Designing a minibinder against a bacterial DUF302 domain-containing protein

How does a small protein grip a surface that water already solvates well? The site on this bacterial DUF302 domain-containing protein pairs a helix rich in acidic side chains with a strand of mixed polar and hydrophobic character. A binder must compensate for the water it displaces from charged groups while fitting the shapes of both elements.

Target sequence: MAEDGLITAQSRFGVTETIDRLAEAIERSGLHVFTRIDHAAGARDVGASLRPTELLIFGNPRGGTPLMQDRQLAGIDLPLKALAWEDEDGKIWLSYNDPHWIAERHGLGETSRATVAAMAAGMKKMIAAAAGMDQS

Starting binder, a helical design of 83 residues: QDQAGEFFQELSSLFDSGESPEVVAEAIEELAAALEEIEAEVARLAESGEPGSAYEYQQAAYERNRLEVLLGIFVRRYERELQ

In silico complex, binder last:
């Protein structure tokens, strides 16, 4: 379990394509993409530069609502999100909050355990598809 | 009704089945037209002073955001795979 709660995978694709692939995997799984934020574009809007960095926000009420019924404050970490980013060496990464870390942070109880496990398993599959780790 | 979800299912299926670039391009143009329509709806609701239009505005803006994300995805996929 990572101390900071972040799980990171290397992507075979550029930042934009990594997020495109993630968004497709999310929609195929029956979840919804809510919004996409291009942080590098935001930096340019204020006259700064930032290596490619894009955030995707996604989920559905079916998964998130039971967690907030357990501990309402868990909503500060929902819906789920993932960040694709280019490091200084040109490598592309895809990072997200570990749902188990969210559960520990908020002290979620036994009633949330199955939901948290399903979220963690689903994230792992979608991240792998997005990053190209499950392609033949 | 989830208009964005319907476009996703249609376009995803067209790409997966290997449809001709012309058929895929027509479907992408339909998505672009739907985005233009919802953008006009969002603008109309933003100018409205009617009670209760704030909820309608939020719903339209939510759908606009989803359509915009999907349009970008499928335009870029077209460029990578069919051009």

Every structure here is predicted, and every binding outcome is computed from the modelled interface rather than measured. Each candidate makes a substitution in the parent, the best design so far.

1. Arg66, on binder helix 3, forms a salt bridge with target Glu27, rests against His32 and hydrogen-bonds to the backbone of Val33. Would you expect Arg66Gln to destabilise the binder–target complex?

Result: Yes, the complex is predicted to be greatly destabilised, and the parent stays. Gln66 only grazes target His32 and Val33. Shorter and uncharged, glutamine probably cannot bridge the target's helix and strand as arginine does.

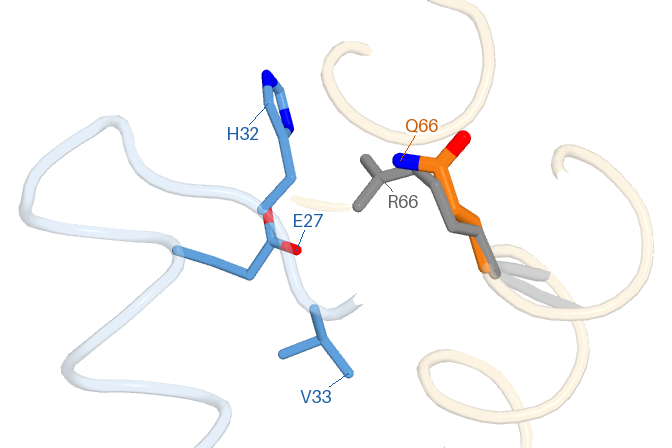
Arg66Gln beside target Glu27, His32 and Val33, with the old side chain gray, the new one orange and target residues blue. Only one of the repeated predictions is pictured each time, with dashes for its possible hydrogen bonds; the discussion ignores those that don't recur across predictions.

2. Tyr62, also on helix 3, lies against target Phe34. Does Tyr62Arg strengthen how the binder holds onto the target?

Result: No, predicted binding stays roughly where it was, and tyrosine is kept. Arg62 makes only glancing contact with Phe34, which suggests that the pairing of aromatic rings contributes little.

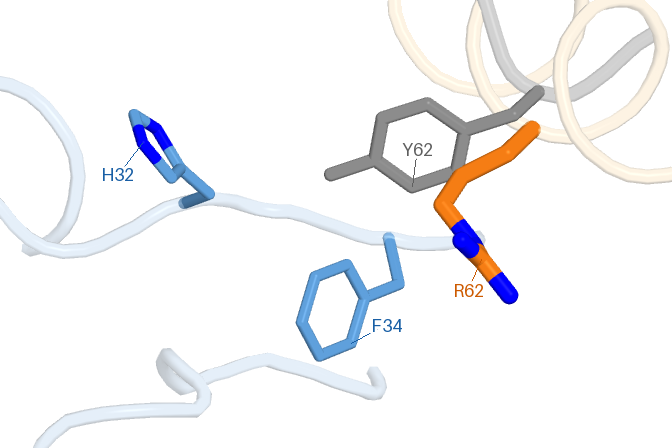
Tyr62Arg with target His32 and Phe34.

3. Ile38, on binder helix 2, has no lasting contact with the target. Is it true that Ile38Val would leave binding unaffected?

Result: Yes, modelled binding is essentially unaffected, so the parent stands. Val38 also stays off the target. Binder Val69 settles against target Arg36, without evident benefit.

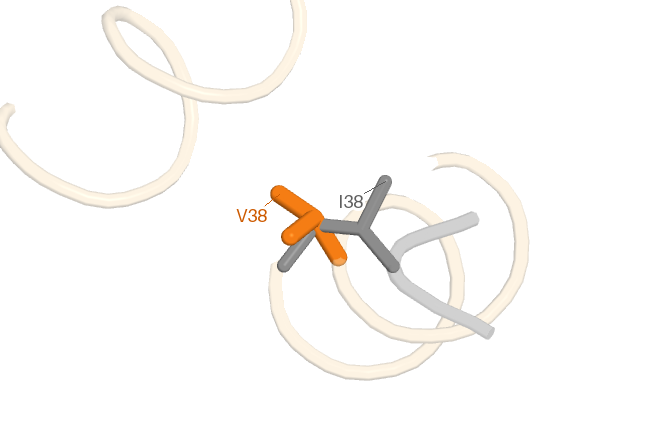
Ile38Val, with no target residue near enough to draw.

4. Val69, on binder helix 3, lightly brushes Val33 and Arg36 of the target strand. Would you expect Val69Ile to destabilise the complex?

Result: No, the complex is predicted to be stabilised, and this candidate becomes the parent. Ile69 packs against target Val33, Thr35 and Arg36. Isoleucine keeps valine's branch at the beta carbon and adds one carbon, apparently enough to close a gap against the strand.

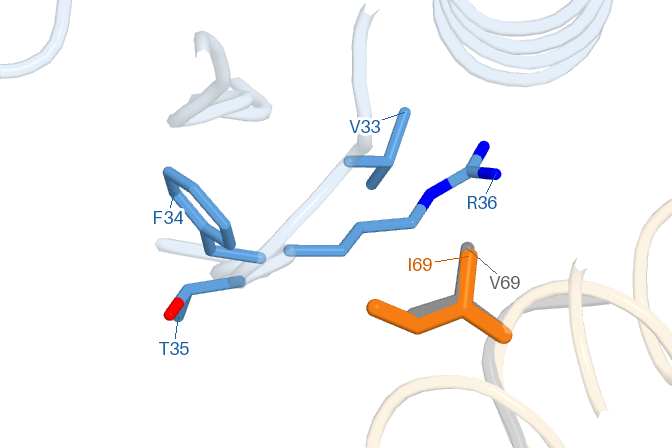
Val69Ile with target Val33, Phe34, Thr35 and Arg36.

5. In the new parent, binder Arg66 retains its contacts with target Glu27, His32 and Val33, and also hydrogen-bonds to His32. Does Arg66Met strengthen the binder's hold?

Result: No, predicted binding gets much weaker, so arginine stays. Met66 lies against target Val33 and Phe34, but the salt bridge and hydrogen bonds disappear, and binder Ile69 loses its packing with Val33. Taken with the glutamine result, this suggests that neither polarity nor length alone replaces arginine's charged tip.

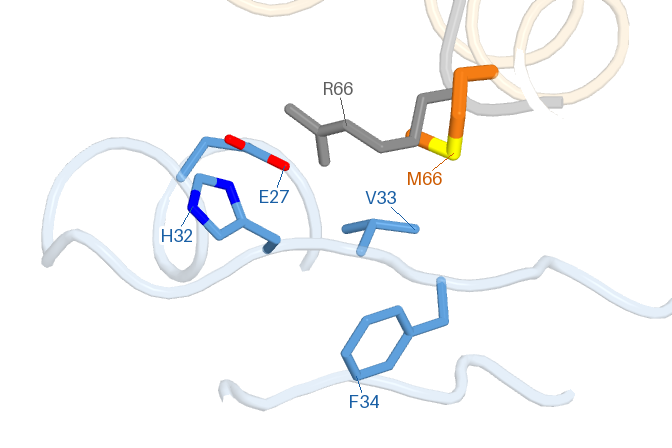
Arg66Met with target Glu27, His32, Val33 and Phe34.

6. Phe8, on binder helix 1, lies across Glu24, Glu27 and Arg28 of the target helix. Is it true that Phe8Ile would leave binding unaffected?

Result: No, binding is predicted to drop, and Phe8 is retained. Ile8 reaches both glutamates but not Arg28. Binder Ser12 switches its hydrogen bond from target Arg28 to Glu24, and binder Arg66 loses its bond to the target backbone, among other shifts. Charged side chains have nonpolar stems, and a flat ring probably covers these better than isoleucine can.

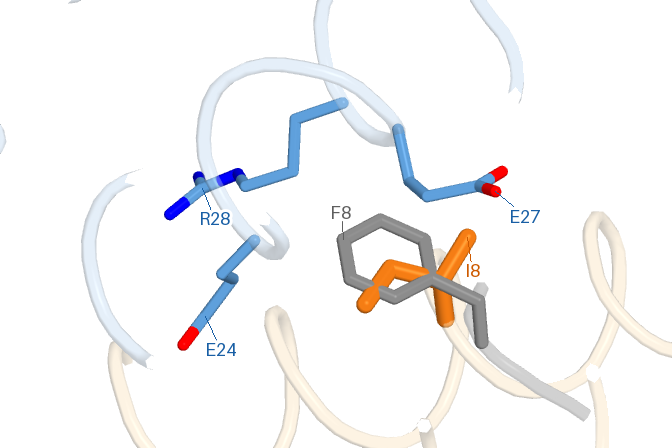
Phe8Ile with target Glu24, Glu27 and Arg28.

7. Phe8Trp puts a larger ring where phenylalanine meets target Glu24, Glu27 and Arg28. Would you expect it to destabilise the complex?

Result: Yes, the modelled complex is destabilised, and the parent is unchanged. Trp8 touches target Ala23, Glu24 and Glu27 but misses Arg28. Binder Ser12 again loses its bond to Arg28, and binder Arg66 no longer packs against target His32. Both replacements give up Arg28, so phenylalanine's particular shape seems to matter beyond its aromatic character.

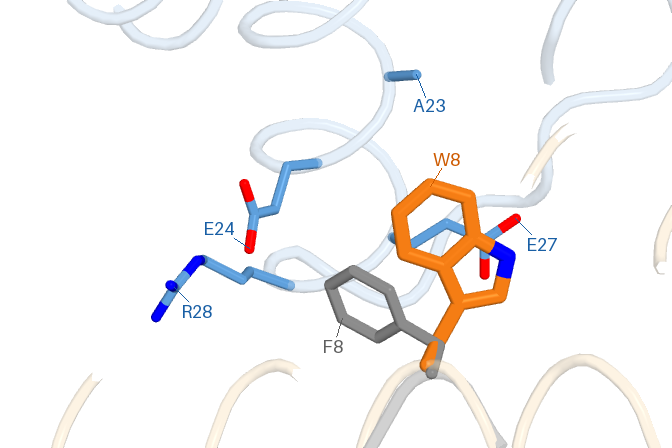
Phe8Trp with target Ala23, Glu24, Glu27 and Arg28.

8. Arg77, on binder helix 3, forms a salt bridge with target Glu24 but sits near the like charge of target Arg28. Does Arg77Phe strengthen the binder's grip?

Result: No, computed binding gets far weaker, and Arg77 remains. Phe77 rests on target Asp20 and Glu24, while binder Ser12 loses its bond to Arg28 and binder Ile73 its packing with Glu24. Trading a salt bridge for a nonpolar ring beside acidic groups probably costs more than any relief from repulsion gains.

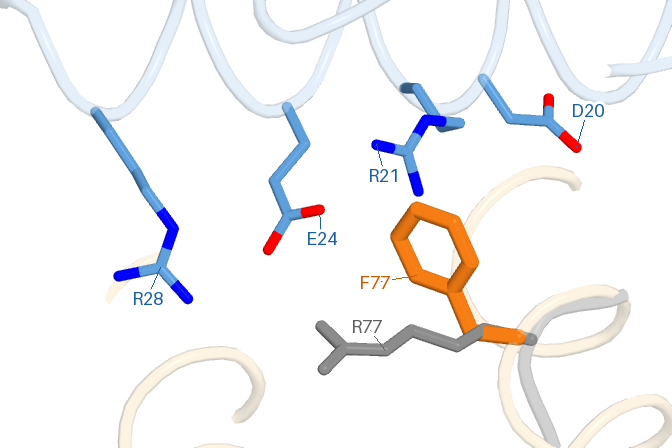
Arg77Phe with target Asp20, Arg21, Glu24 and Arg28.

9. Tyr62Leu replaces the binder ring that touches target Phe34 with a smaller, aliphatic group. Is it true that this would leave binding unaffected?

Result: Yes, predicted binding is essentially unaffected, and the parent keeps tyrosine. Leu62 has no persistent target contact, and the salt bridge from binder Asp16 to target Arg28 also goes. Neither interaction appears essential.

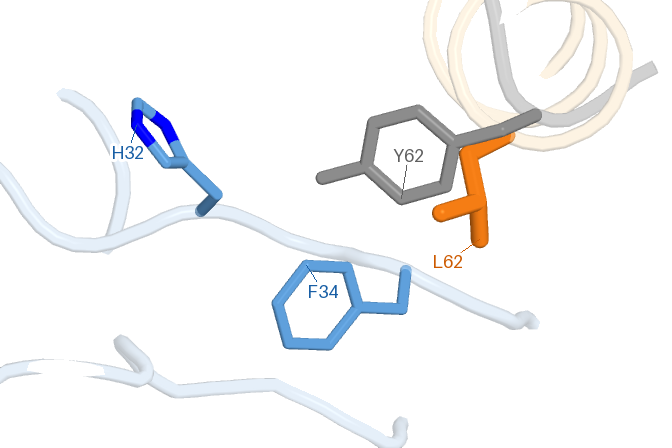
Tyr62Leu with target His32 and Phe34.

10. Binder Ile69 fits against target Val33, Thr35 and Arg36. Would you expect Ile69Leu, a swap between isomers, to destabilise the complex?

Result: Yes, the complex is predicted to be less stable, so Ile69 is kept. Leu69 still meets Val33 and Arg36 but loses Thr35. Since the two side chains are the same size, the position of the branch probably decides the fit.

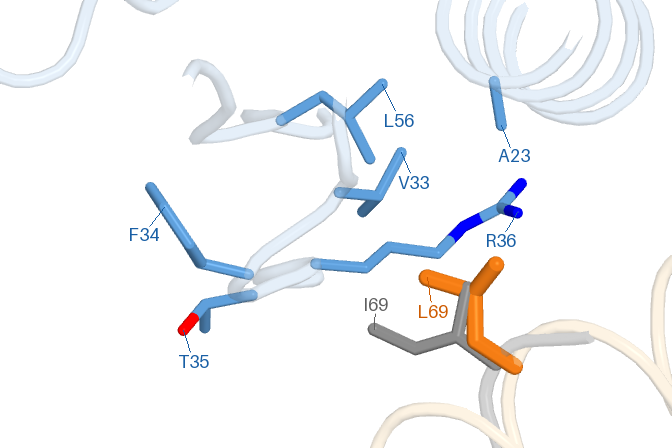
Ile69Leu with target Val33, Thr35, Arg36 and their neighbours.

11. Glu47, on binder helix 2, makes no sustained target contact. Does the charge reversal Glu47Arg strengthen binding?

Result: No, modelled binding stays about where it was, and the substitution is set aside. Arg47 finds no target partner either, and is presumably too distant to benefit from the acidic helix.

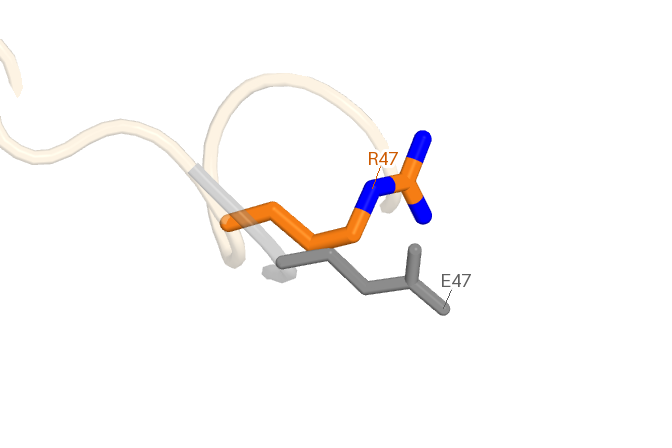
Glu47Arg, with no target residue within drawing range.

12. Ile73, on binder helix 3, sits against target Asp20 and Glu24. Is it true that Ile73Leu would leave binding unaffected?

Result: Yes, the prediction is essentially unchanged, as is the parent. Leu73 keeps both contacts and adds target Ala23. Touching more residues need not mean a better fit.

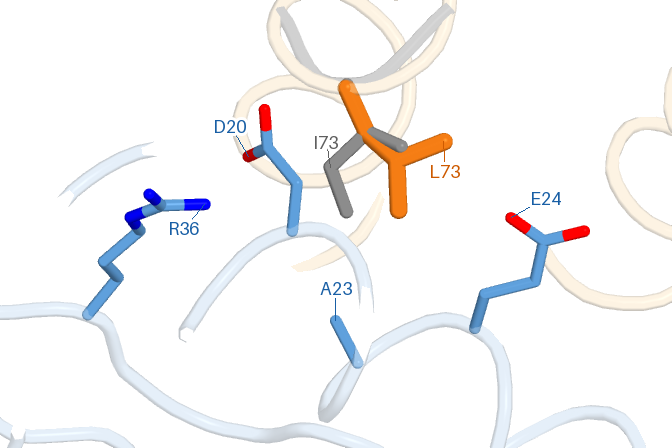
Ile73Leu with target Asp20, Ala23, Glu24 and Arg36.

13. Ile73Val shortens the same side chain facing target Asp20 and Glu24. Would you expect it to destabilise the complex?

Result: No, the modelled complex is stabilised, and this candidate becomes the parent. Val73 touches the same residues. Elsewhere, binder Asp16 loses its salt bridge to target Arg28, Tyr62 its packing with target Phe34, and Arg66 its bond to the backbone of target Val33. The contacts do not explain the gain, though a smaller side chain may let the helices settle together more comfortably.

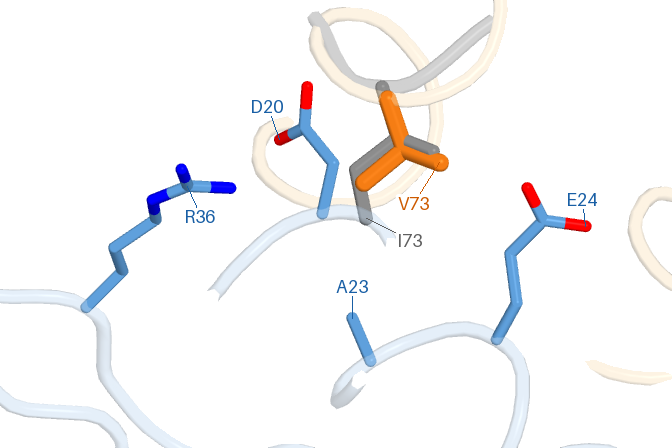
Ile73Val with target Asp20, Ala23, Glu24 and Arg36.

14. Glu50 lies in a binder loop, without a regular partner on the target. Does Glu50Ala strengthen the binder's hold?

Result: No, predicted binding stays roughly level, and Glu50 is retained. Ala50 does not engage the target either, so this negative charge seems to matter little.

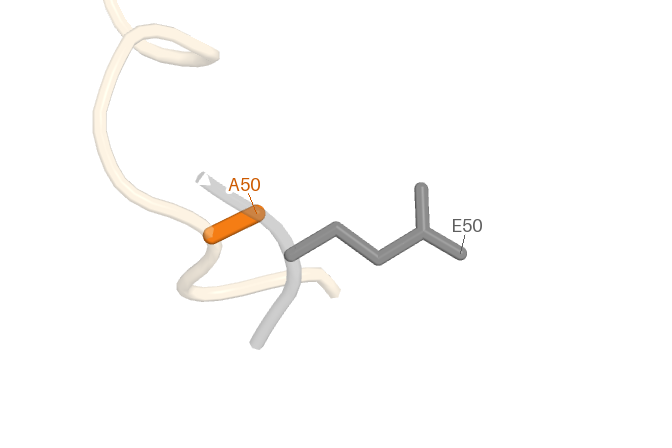
Glu50Ala, with no target residue close enough to show.

15. Gln9 follows Phe8 on binder helix 1 but has no consistent target contact. Is it true that Gln9Arg would leave binding unaffected?

Result: Yes, computed binding is essentially unaffected, and the parent stays. Arg9 forms no lasting interaction with the target, suggesting that added positive charge is of little use without a partner.

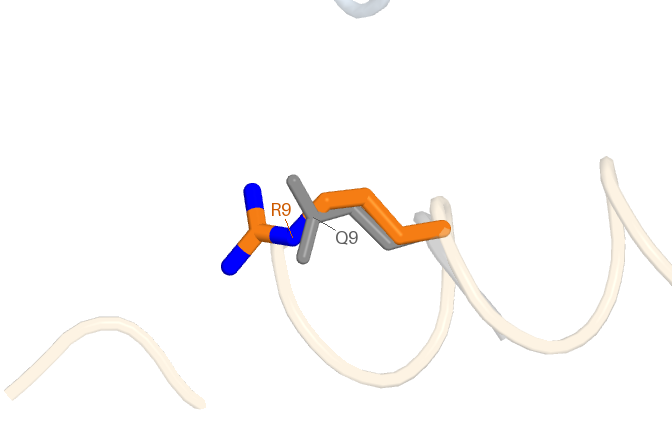
Gln9Arg, with no target residue near enough to appear.

16. Gln1, in the loop that begins the binder, does not reliably touch the target. Would you expect Gln1Ser to destabilise the complex?

Result: No, predicted stability stays about the same, and Gln1 is kept. Ser1 is similarly unengaged, and a chain end probably accommodates either polar residue.

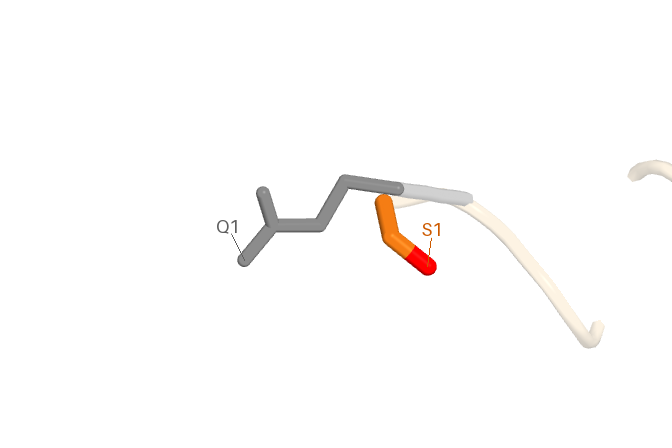
Gln1Ser, with no target residue in range to draw.

17. Glu56 belongs to binder helix 3 but has no stable contact with the target. Does Glu56Arg strengthen binding?

Result: No, expected binding remains much as it was, so the parent stands. Arg56 gains no target partner. Binder Arg66 recovers its bond to the backbone of target Val33, another hint that this bond alone counts for little.

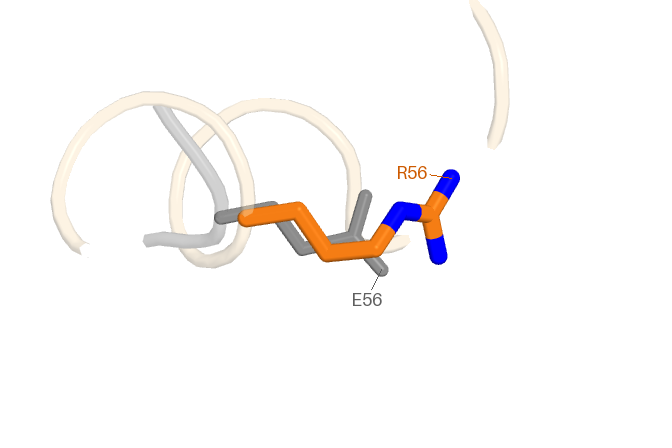
Glu56Arg, with no target residue close enough to include.

18. Binder Arg77 pairs with target Glu24 while lying close to target Arg28. Is it true that Arg77Thr, which brings a small, neutral, polar group, would leave binding unaffected?

Result: No, binding is predicted to drop sharply, and arginine stays. Thr77 scarcely reaches target Asp20 and Glu24, and binder Phe8, Arg66 and Ile69 each lose some packing. Polar contacts gained by binder Gln9, Asp16 and Arg66 do not compensate. As with phenylalanine, the missing salt bridge is the likely cause.

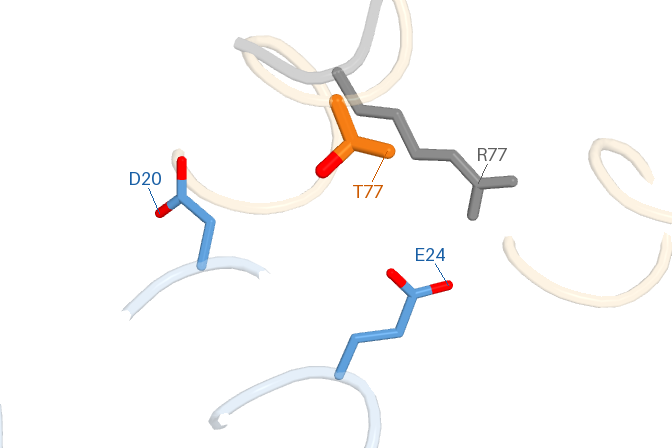
Arg77Thr with target Asp20 and Glu24.

The best design overall is Val69Ile + Ile73Val. It is predicted to bind far better than the starting design, and its interface is modelled with confidence.

Final sequence: QDQAGEFFQELSSLFDSGESPEVVAEAIEELAAALEEIEAEVARLAESGEPGSAYEYQQAAYERNRLEILLGVFVRRYERELQ

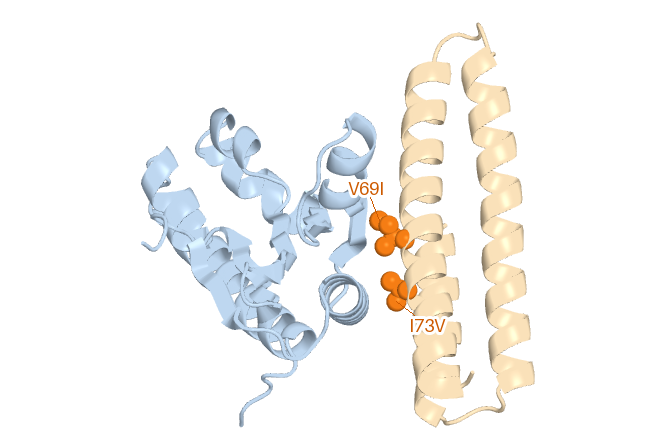
The whole final complex, with the target pale blue, the binder pale orange and the side chains from Val69Ile + Ile73Val as orange spheres.

What, then, does this target want from a binder? The predictions favor long, positive side chains placed against its acidic helix: binder Arg66 for target Glu27, and binder Arg77 for target Glu24. Binder Arg76 pairs with target Asp20, and binder Arg80 with target Glu17 and Asp20, although no candidate tests their contribution.

Around those charges, the predictions favor closely fitted hydrophobic residues: phenylalanine at binder position 8 across target Glu24, Glu27 and Arg28, isoleucine at 69 against the strand, and a compact valine at 73 over target Asp20 and Glu24. They argue against neutral replacements at 66 or 77, isoleucine or tryptophan at 8, and leucine or valine at 69. Position 62 tolerates both substitutions tried, and changing charges that do not reach the target brings no predicted gain.